Engineer: The target is bacterial bifunctional deaminase-reductase C-terminal domain-containing protein.

Target sequence: MARVTADITVSADGYSSGPNQSKDDPLGEQGERLHEWMFAHAADHEDEIAAILEARAYIMGRNMFGPVRGEWTGDWQGWWGPEPPYHHPVFVLTHHPRESVEMLGGTTFHFVTDGPEAAMVRAREAAGDGDIAIAGGADTLNQFLALGLVDVLRLHVAPMTLGISEHREVVRVFDGVPARRLKPAHVRATPHVTHMTYELH

Starting binder: KKKKKEKAKKLFKKLIKLYKKAKKKGSVLAPPALELIEEFRKNPSDAVYKKMEIFFDLFFLFFPPFFFLFLD

Backbone model:
Amino acid sequence: MARVTADITVSADGYSSGPNQSKDDPLGEQGERLHEWMFAHAADHEDEIAAILEARAYIMGRNMFGPVRGEWTGDWQGWWGPEPPYHHPVFVLTHHPRESVEMLGGTTFHFVTDGPEAAMVRAREAAGDGDIAIAGGADTLNQFLALGLVDVLRLHVAPMTLGISEHREVVRVFDGVPARRLKPAHVRATPHVTHMTYELH
Amino acid sequence: KKKKKEKAKKLFKKLIKLYKKAKKKGSVLAPPALELIEEFRKNPSDAVYKKMEIFFDLFFLFFPPFFFLFLD
Repeated sequence: MARVTADITVSADGYSSGPNQSKDDPLGEQGERLHEWMFAHAADHEDEIAAILEARAYIMGRNMFGPVRGEWTGDWQGWWGPEPPYHHPVFVLTHHPRESVEMLGGTTFHFVTDGPEAAMVRAREAAGDGDIAIAGGADTLNQFLALGLVDVLRLHVAPMTLGISEHREVVRVFDGVPARRLKPAHVRATPHVTHMTYELH
Repeated sequence: KKKKKEKAKKLFKKLIKLYKKAKKKGSVLAPPALELIEEFRKNPSDAVYKKMEIFFDLFFLFFPPFFFLFLD
């Protein structure tokens, strides 16, 4: 059965990014260090990386697709050039309709104006028996968690705290998510990260 | 094939430029990227090419604005 998956790297105190995010520092202060397991120590984490790359459809928020809000003006086709890394259909949540954009390498961006549930219906159809990944940071993930639309959550907990609770503007994983039980399915720790897999249904 | 080799050369030049700029600005993720590119330049095998492909697919999955800021 096809499942909705989400993977997020998070600090031990719950943050997926630091304060003062900008175009020059997209993850904010200390945010890049959260991802060292994946990029500096990939050889120790091949199974977890392979799982991230298995999806056959994706859902993302418009802010992950591009920098401009409102009506579509111009010809923006994403950050990635002609061959984005998704290689499968990608459903972009937006309030403004736009024709699908077919890219090289198997990626097509579809723009969905009817909300997350409608995007999920379309993503399931596109993925067939394959998994659907929620792409994006804590804000997008929390939205789908609150709607009960995630089946498998993989937390990749970096062995650090950011210590930034005074920065109320920085979203934590699970902000706005109702209380619920999580079923542990798998845990694996290395010196660089603790991988925690939870089933939600 | 000769076309695949020339395409890879152009991509490597762009990626090297990108990550050198990022390293100069203090990115902690740029050094692993540059090390992997150098590993391929020294040993251009299918195995190292696959490792690079996975690395950069992940990088662009998680850091889309990074690519835009440093290439253009």

Analyst: All structures and effects on binding here are computed predictions, presumably reasonable but not measured.

Engineer: The first design changes the binder's L to R at position 29 and I to L at position 54. What happens?

Analyst: L29 touches target E32, H35, E36 and F39, while I54 touches target L53. Computed binding drops sharply, so the starting binder remains the working design. No reliable pose emerges. A charge beside target F39 may be costly, but neither replacement is tested alone.

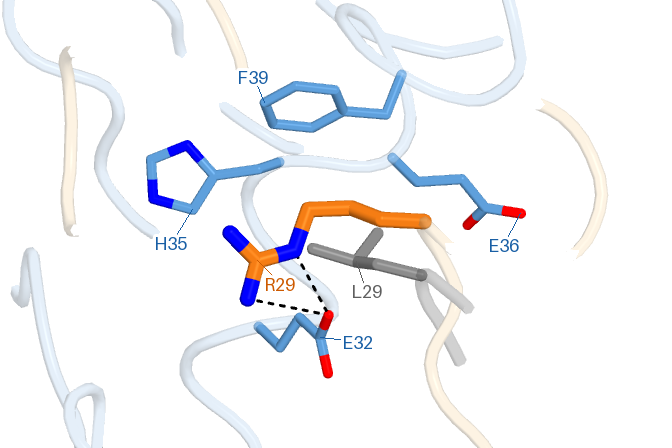
L to R at position 29, with the old side chain gray, the new one orange, and target E32, H35, E36 and F39 blue. The close-ups each come from a single predicted structure, whose polar contacts are dashed; the text goes by what most predictions agree on, which may be fewer bonds.

Engineer: What about F to Q at position 60?

Analyst: F60 lies against target W80 and P85, with a backbone hydrogen bond to W80. The calculation favors the replacement, and it is kept. Q60 makes the same contacts, so they leave the gain unexplained.

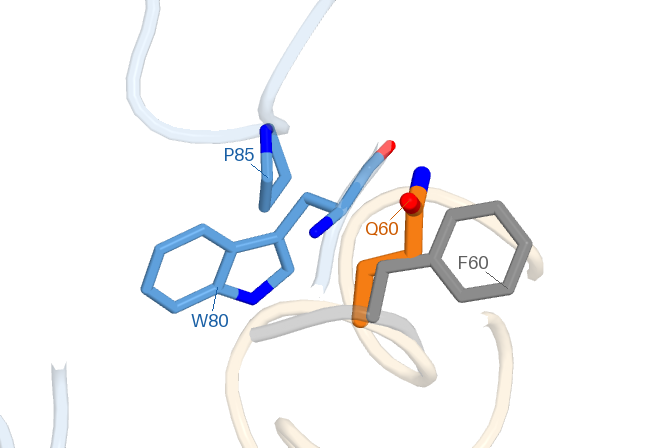
F to Q at position 60, beside target W80 and P85.

Engineer: And D to I at position 57 with F to Y at position 68?

Analyst: D57 touches target P85 and hydrogen-bonds to target H87; F68 rests on target W76 and W79. The design scores about level, and neither replacement is kept. I57 only grazes the target, while Y68 retains both aromatic partners.

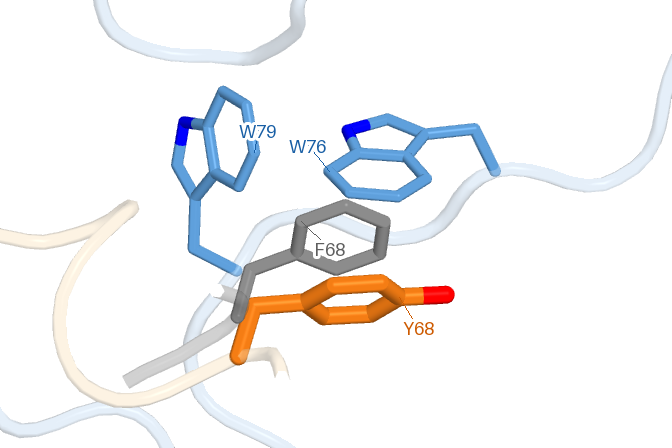
F to Y at position 68, beside target W76 and W79.

Engineer: How does L to F at position 58 fare?

Analyst: L58 sits among target F39, I49 and L53. This scores far below the working design, so L58 stays. The binder can no longer be placed with confidence, perhaps because the ring is too bulky for this hydrophobic patch.

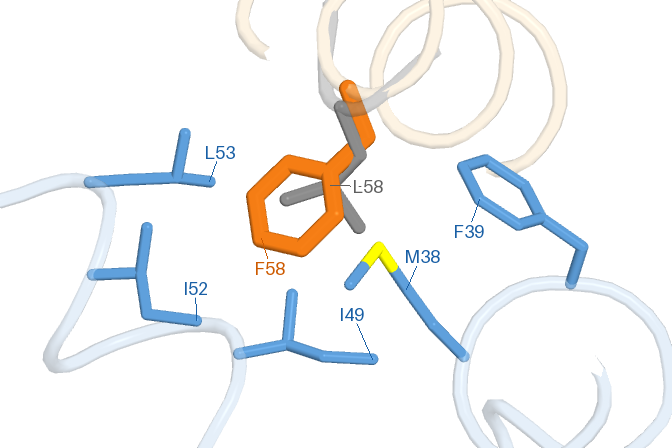
L to F at position 58, near target F39, I49 and L53.

Engineer: Next come L to M at position 61, F to M at position 63 and F to Y at position 67.

Analyst: L61 touches target P85 and Y86; F63 meets target L27, H35 and F39; F67 contacts target W80. Computed binding goes up, and all three carry forward. M61 keeps its partners, M63 loses target F39, and Y67 shifts to target W79. Flexible methionines may fit better, though the credit cannot be divided.

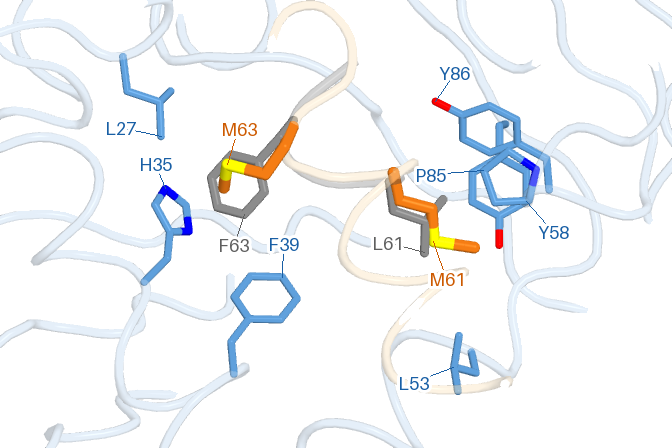
L to M at position 61 and F to M at position 63, near target L27, H35, P85 and Y86.

Engineer: What of M to V at position 61 and M to H at position 63?

Analyst: M61 contacts target P85 and Y86, and M63 target L27 and H35. The predicted loss is large, so both methionines stay. V61 holds the same partners, and H63 adds a hydrogen bond to target E32. That bond may not repay having a shorter chain at 61 and a polar ring at 63.

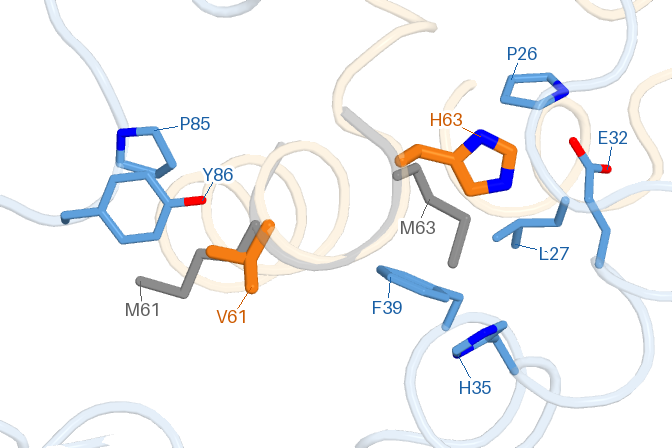
M to V at position 61 and M to H at position 63, near target L27, E32, P85 and Y86.

Engineer: And K to N at position 25, P to I at position 64 and L to R at position 69?

Analyst: K25 forms a salt bridge with target D24, P64 touches target W80, and L69 brushes target K23. Computed binding hardly moves, and the working design stands. The salt bridge disappears while I64 and R69 reach target W79, so losses and gains may cancel.

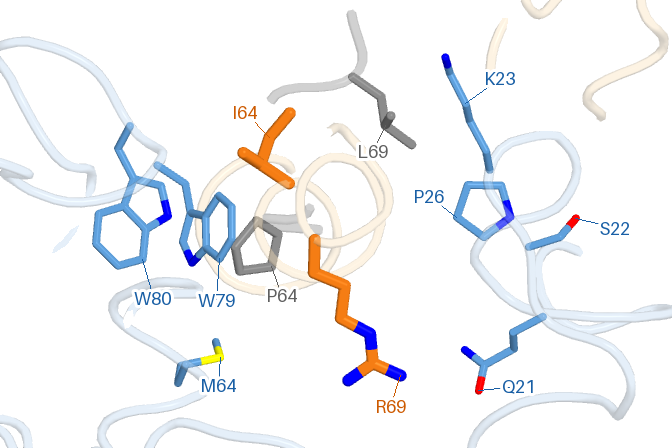
P to I at position 64 and L to R at position 69, near target K23, W79 and W80.

Engineer: What about P to E at position 31 with F to Y at position 68?

Analyst: P31 has no lasting target contact, and F68 now touches only target W79. The calculation strongly favors this pair, and both are kept. E31 makes no stable contact either, Y68 adds target W76, and binder F62 and M63 gain target H35 and F39, respectively. Since Y68 appeared earlier without a gain, removing proline from the binder's second helix may matter, but that is unproven.

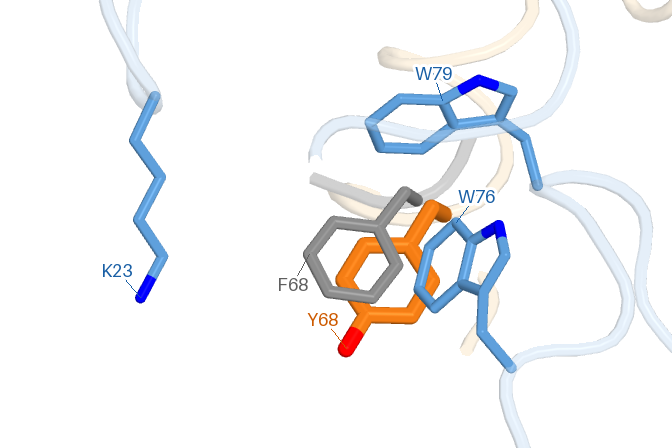
F to Y at position 68, near target K23, W76 and W79.

Engineer: How about L to Q at position 29 and Y to W at position 67?

Analyst: L29 leans on target F39, and Y67 on target W80. The design is inferior by the score and is dropped. Both contacts persist, and Q29 and W67 add hydrogen bonds to the target backbone at E32 and W80. Those may not offset the cost of stripping water from polar groups.

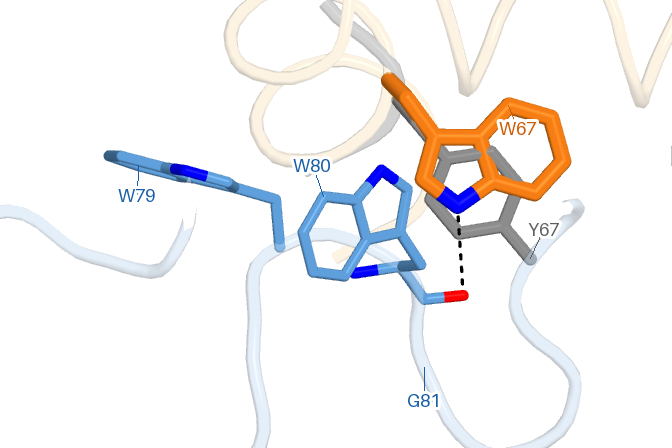
Y to W at position 67, beside target W79, W80 and G81.

Engineer: Then D to E at position 57, Q to F at position 60 and M to I at position 61?

Analyst: D57 contacts target P85 and H87. Q60 now also hydrogen-bonds to the target backbone at W80 and E83, and M61 spans target L53, Y58, P85 and Y86. Computed binding falls steeply, and nothing is kept. E57 preserves its contacts, but F60 lacks those side-chain bonds and I61 loses target L53 and Y58. Either loss could contribute.

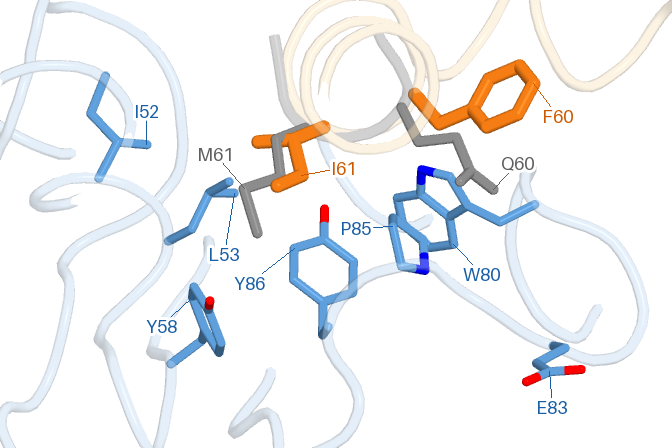
Q to F at position 60 and M to I at position 61, near target L53, Y58, W80 and E83.

Engineer: And D to G at position 57 with M to W at position 61?

Analyst: D57 bonds to target H87, and M61 reaches from target L53 to Y86. This design is strongly disfavored and set aside. Its pose is uncertain; glycine may loosen the binder's third helix, or tryptophan may crowd the site.

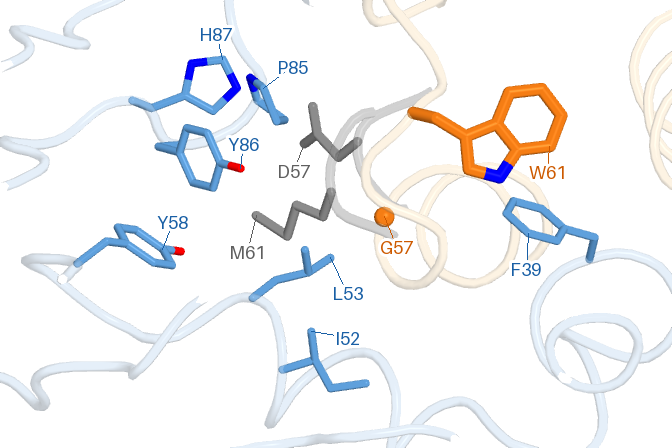
D to G at position 57 and M to W at position 61, laid onto the earlier pose near target L53, Y86 and H87.

Engineer: What follows from I to Y at position 54, L to I at position 58 and Y to E at position 67?

Analyst: I54 touches target L53; L58 meets target M38, F39 and I49; Y67 rests on target W80. The result scores far below the working design, which stands. Y54 keeps its partner and I58 gains some, but E67 makes no steady contact, and binder F66 loses target L27 and E32. Weaker packing by the fourth helix is a plausible cause.

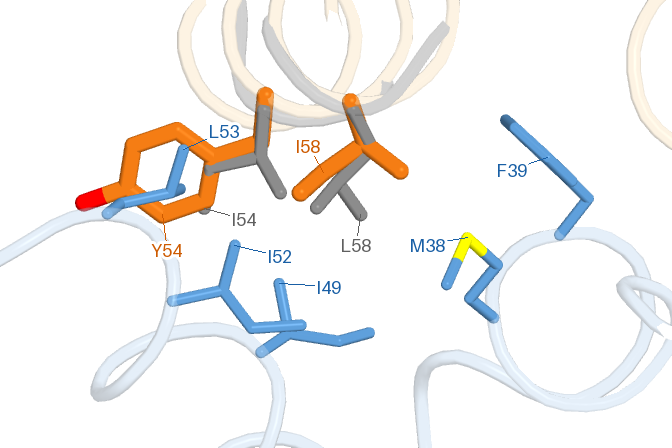
I to Y at position 54 and L to I at position 58, near target M38, F39, I49 and L53.

Engineer: Consider Q to V at position 60, M to V at position 61 and Y to F at position 68.

Analyst: Q60 bonds to target W80 and E83, M61 lies by target P85 and Y86, and Y68 touches target W76 and W79. A large predicted loss leaves the working design unchanged. V60 takes over target P85 and Y86, V61 moves to target M38 and I52, and F68 to target K23. The binder seems to slip out of register.

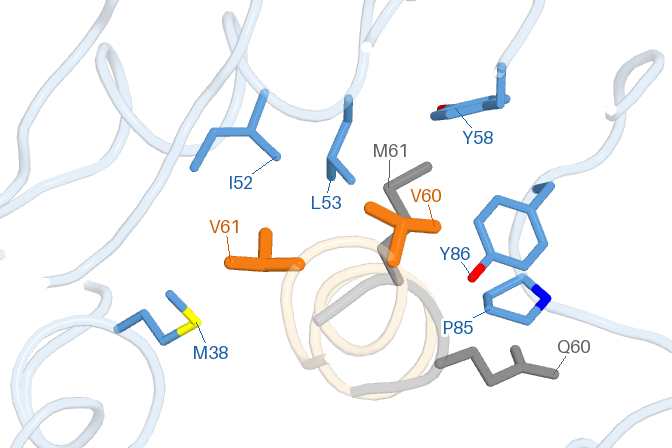
Q to V at position 60 and M to V at position 61, with the old binder laid onto the new pose near target M38, I52, P85 and Y86.

Engineer: What about V to I at position 28 and F to L at position 66?

Analyst: V28, in a loop, touches target E32, R33 and E36; F66 touches target P26, L27 and E32. The pair is superior by the score and carries forward. I28 keeps the backbone hydrogen bond to target E32 but loses E36, and L66 loses target L27. These contacts do not explain the gain.

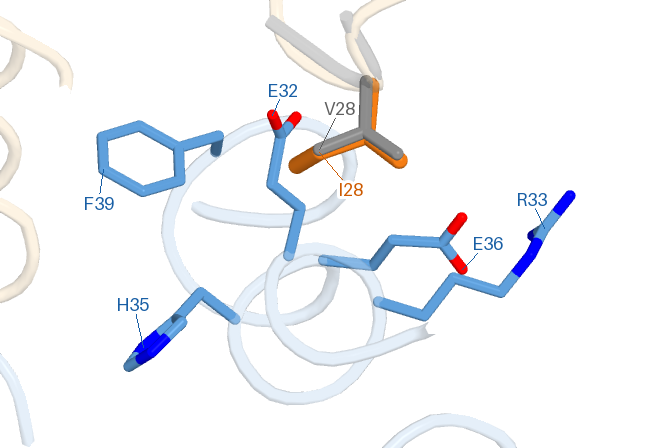
V to I at position 28, beside target E32, R33 and E36.

Engineer: And I to V at position 54 with Y to F at position 67?

Analyst: I54 contacts target L53, and Y67 target W80. Computed binding is essentially unchanged, and neither is adopted. Both contacts survive, suggesting that the extra methyl and the hydroxyl matter little.

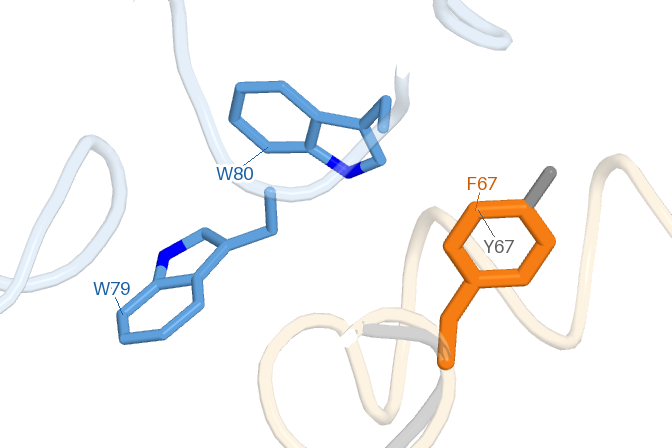
Y to F at position 67, beside target W79 and W80.

Engineer: How do F to V at position 55 and Q to I at position 60 fare?

Analyst: F55 lies against target F39, and Q60 bonds to the target backbone at W80 and E83. The design is far inferior by the score and is dropped. V55 only skims the target, binder P32 and L58 lose target F39, and I60 cannot form side-chain hydrogen bonds. Both replacements may hurt.

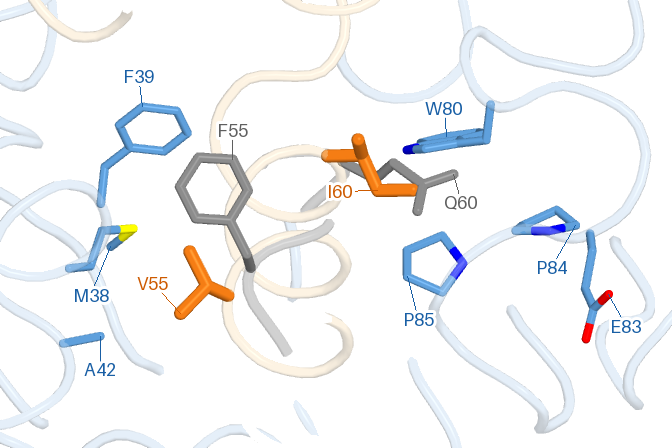
F to V at position 55 and Q to I at position 60, near target F39, W80 and E83.

Engineer: Which design is best overall?

Analyst: The one carrying I28, E31, Q60, M61, M63, L66, Y67 and Y68. It scores far above the start, with a confidently predicted interface.

Its sequence: KKKKKEKAKKLFKKLIKLYKKAKKKGSILAEPALELIEEFRKNPSDAVYKKMEIFFDLFQMFMPPLYYLFLD

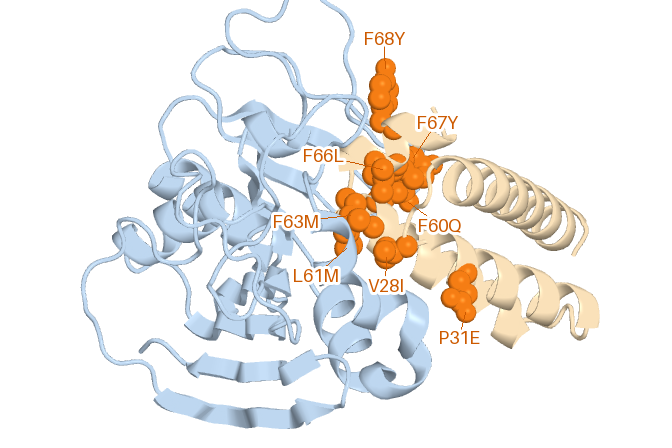
The final complex, with the target pale blue, the binder pale orange and side chains that differ from the start as orange spheres.

Engineer: So what does this target want from a binder?

Analyst: The predictions favor hydrophobic binder residues F55, L58, F59 and F62 over target M38, F39, I49 and I52, with flexible methionines at 61 and 63. They favor Q60 bonding to the target backbone, aromatics at 67 and 68 against target W76, W79 and W80, and a loop at 27 and 28 that hydrogen-bonds to target E32.

They argue against F at 58. Less certainly, because these replacements came in groups, they also disfavor polar residues at 29 and 63, a small residue at 55, hydrophobic ones at 60, V, I or W at 61, and E or W at 67.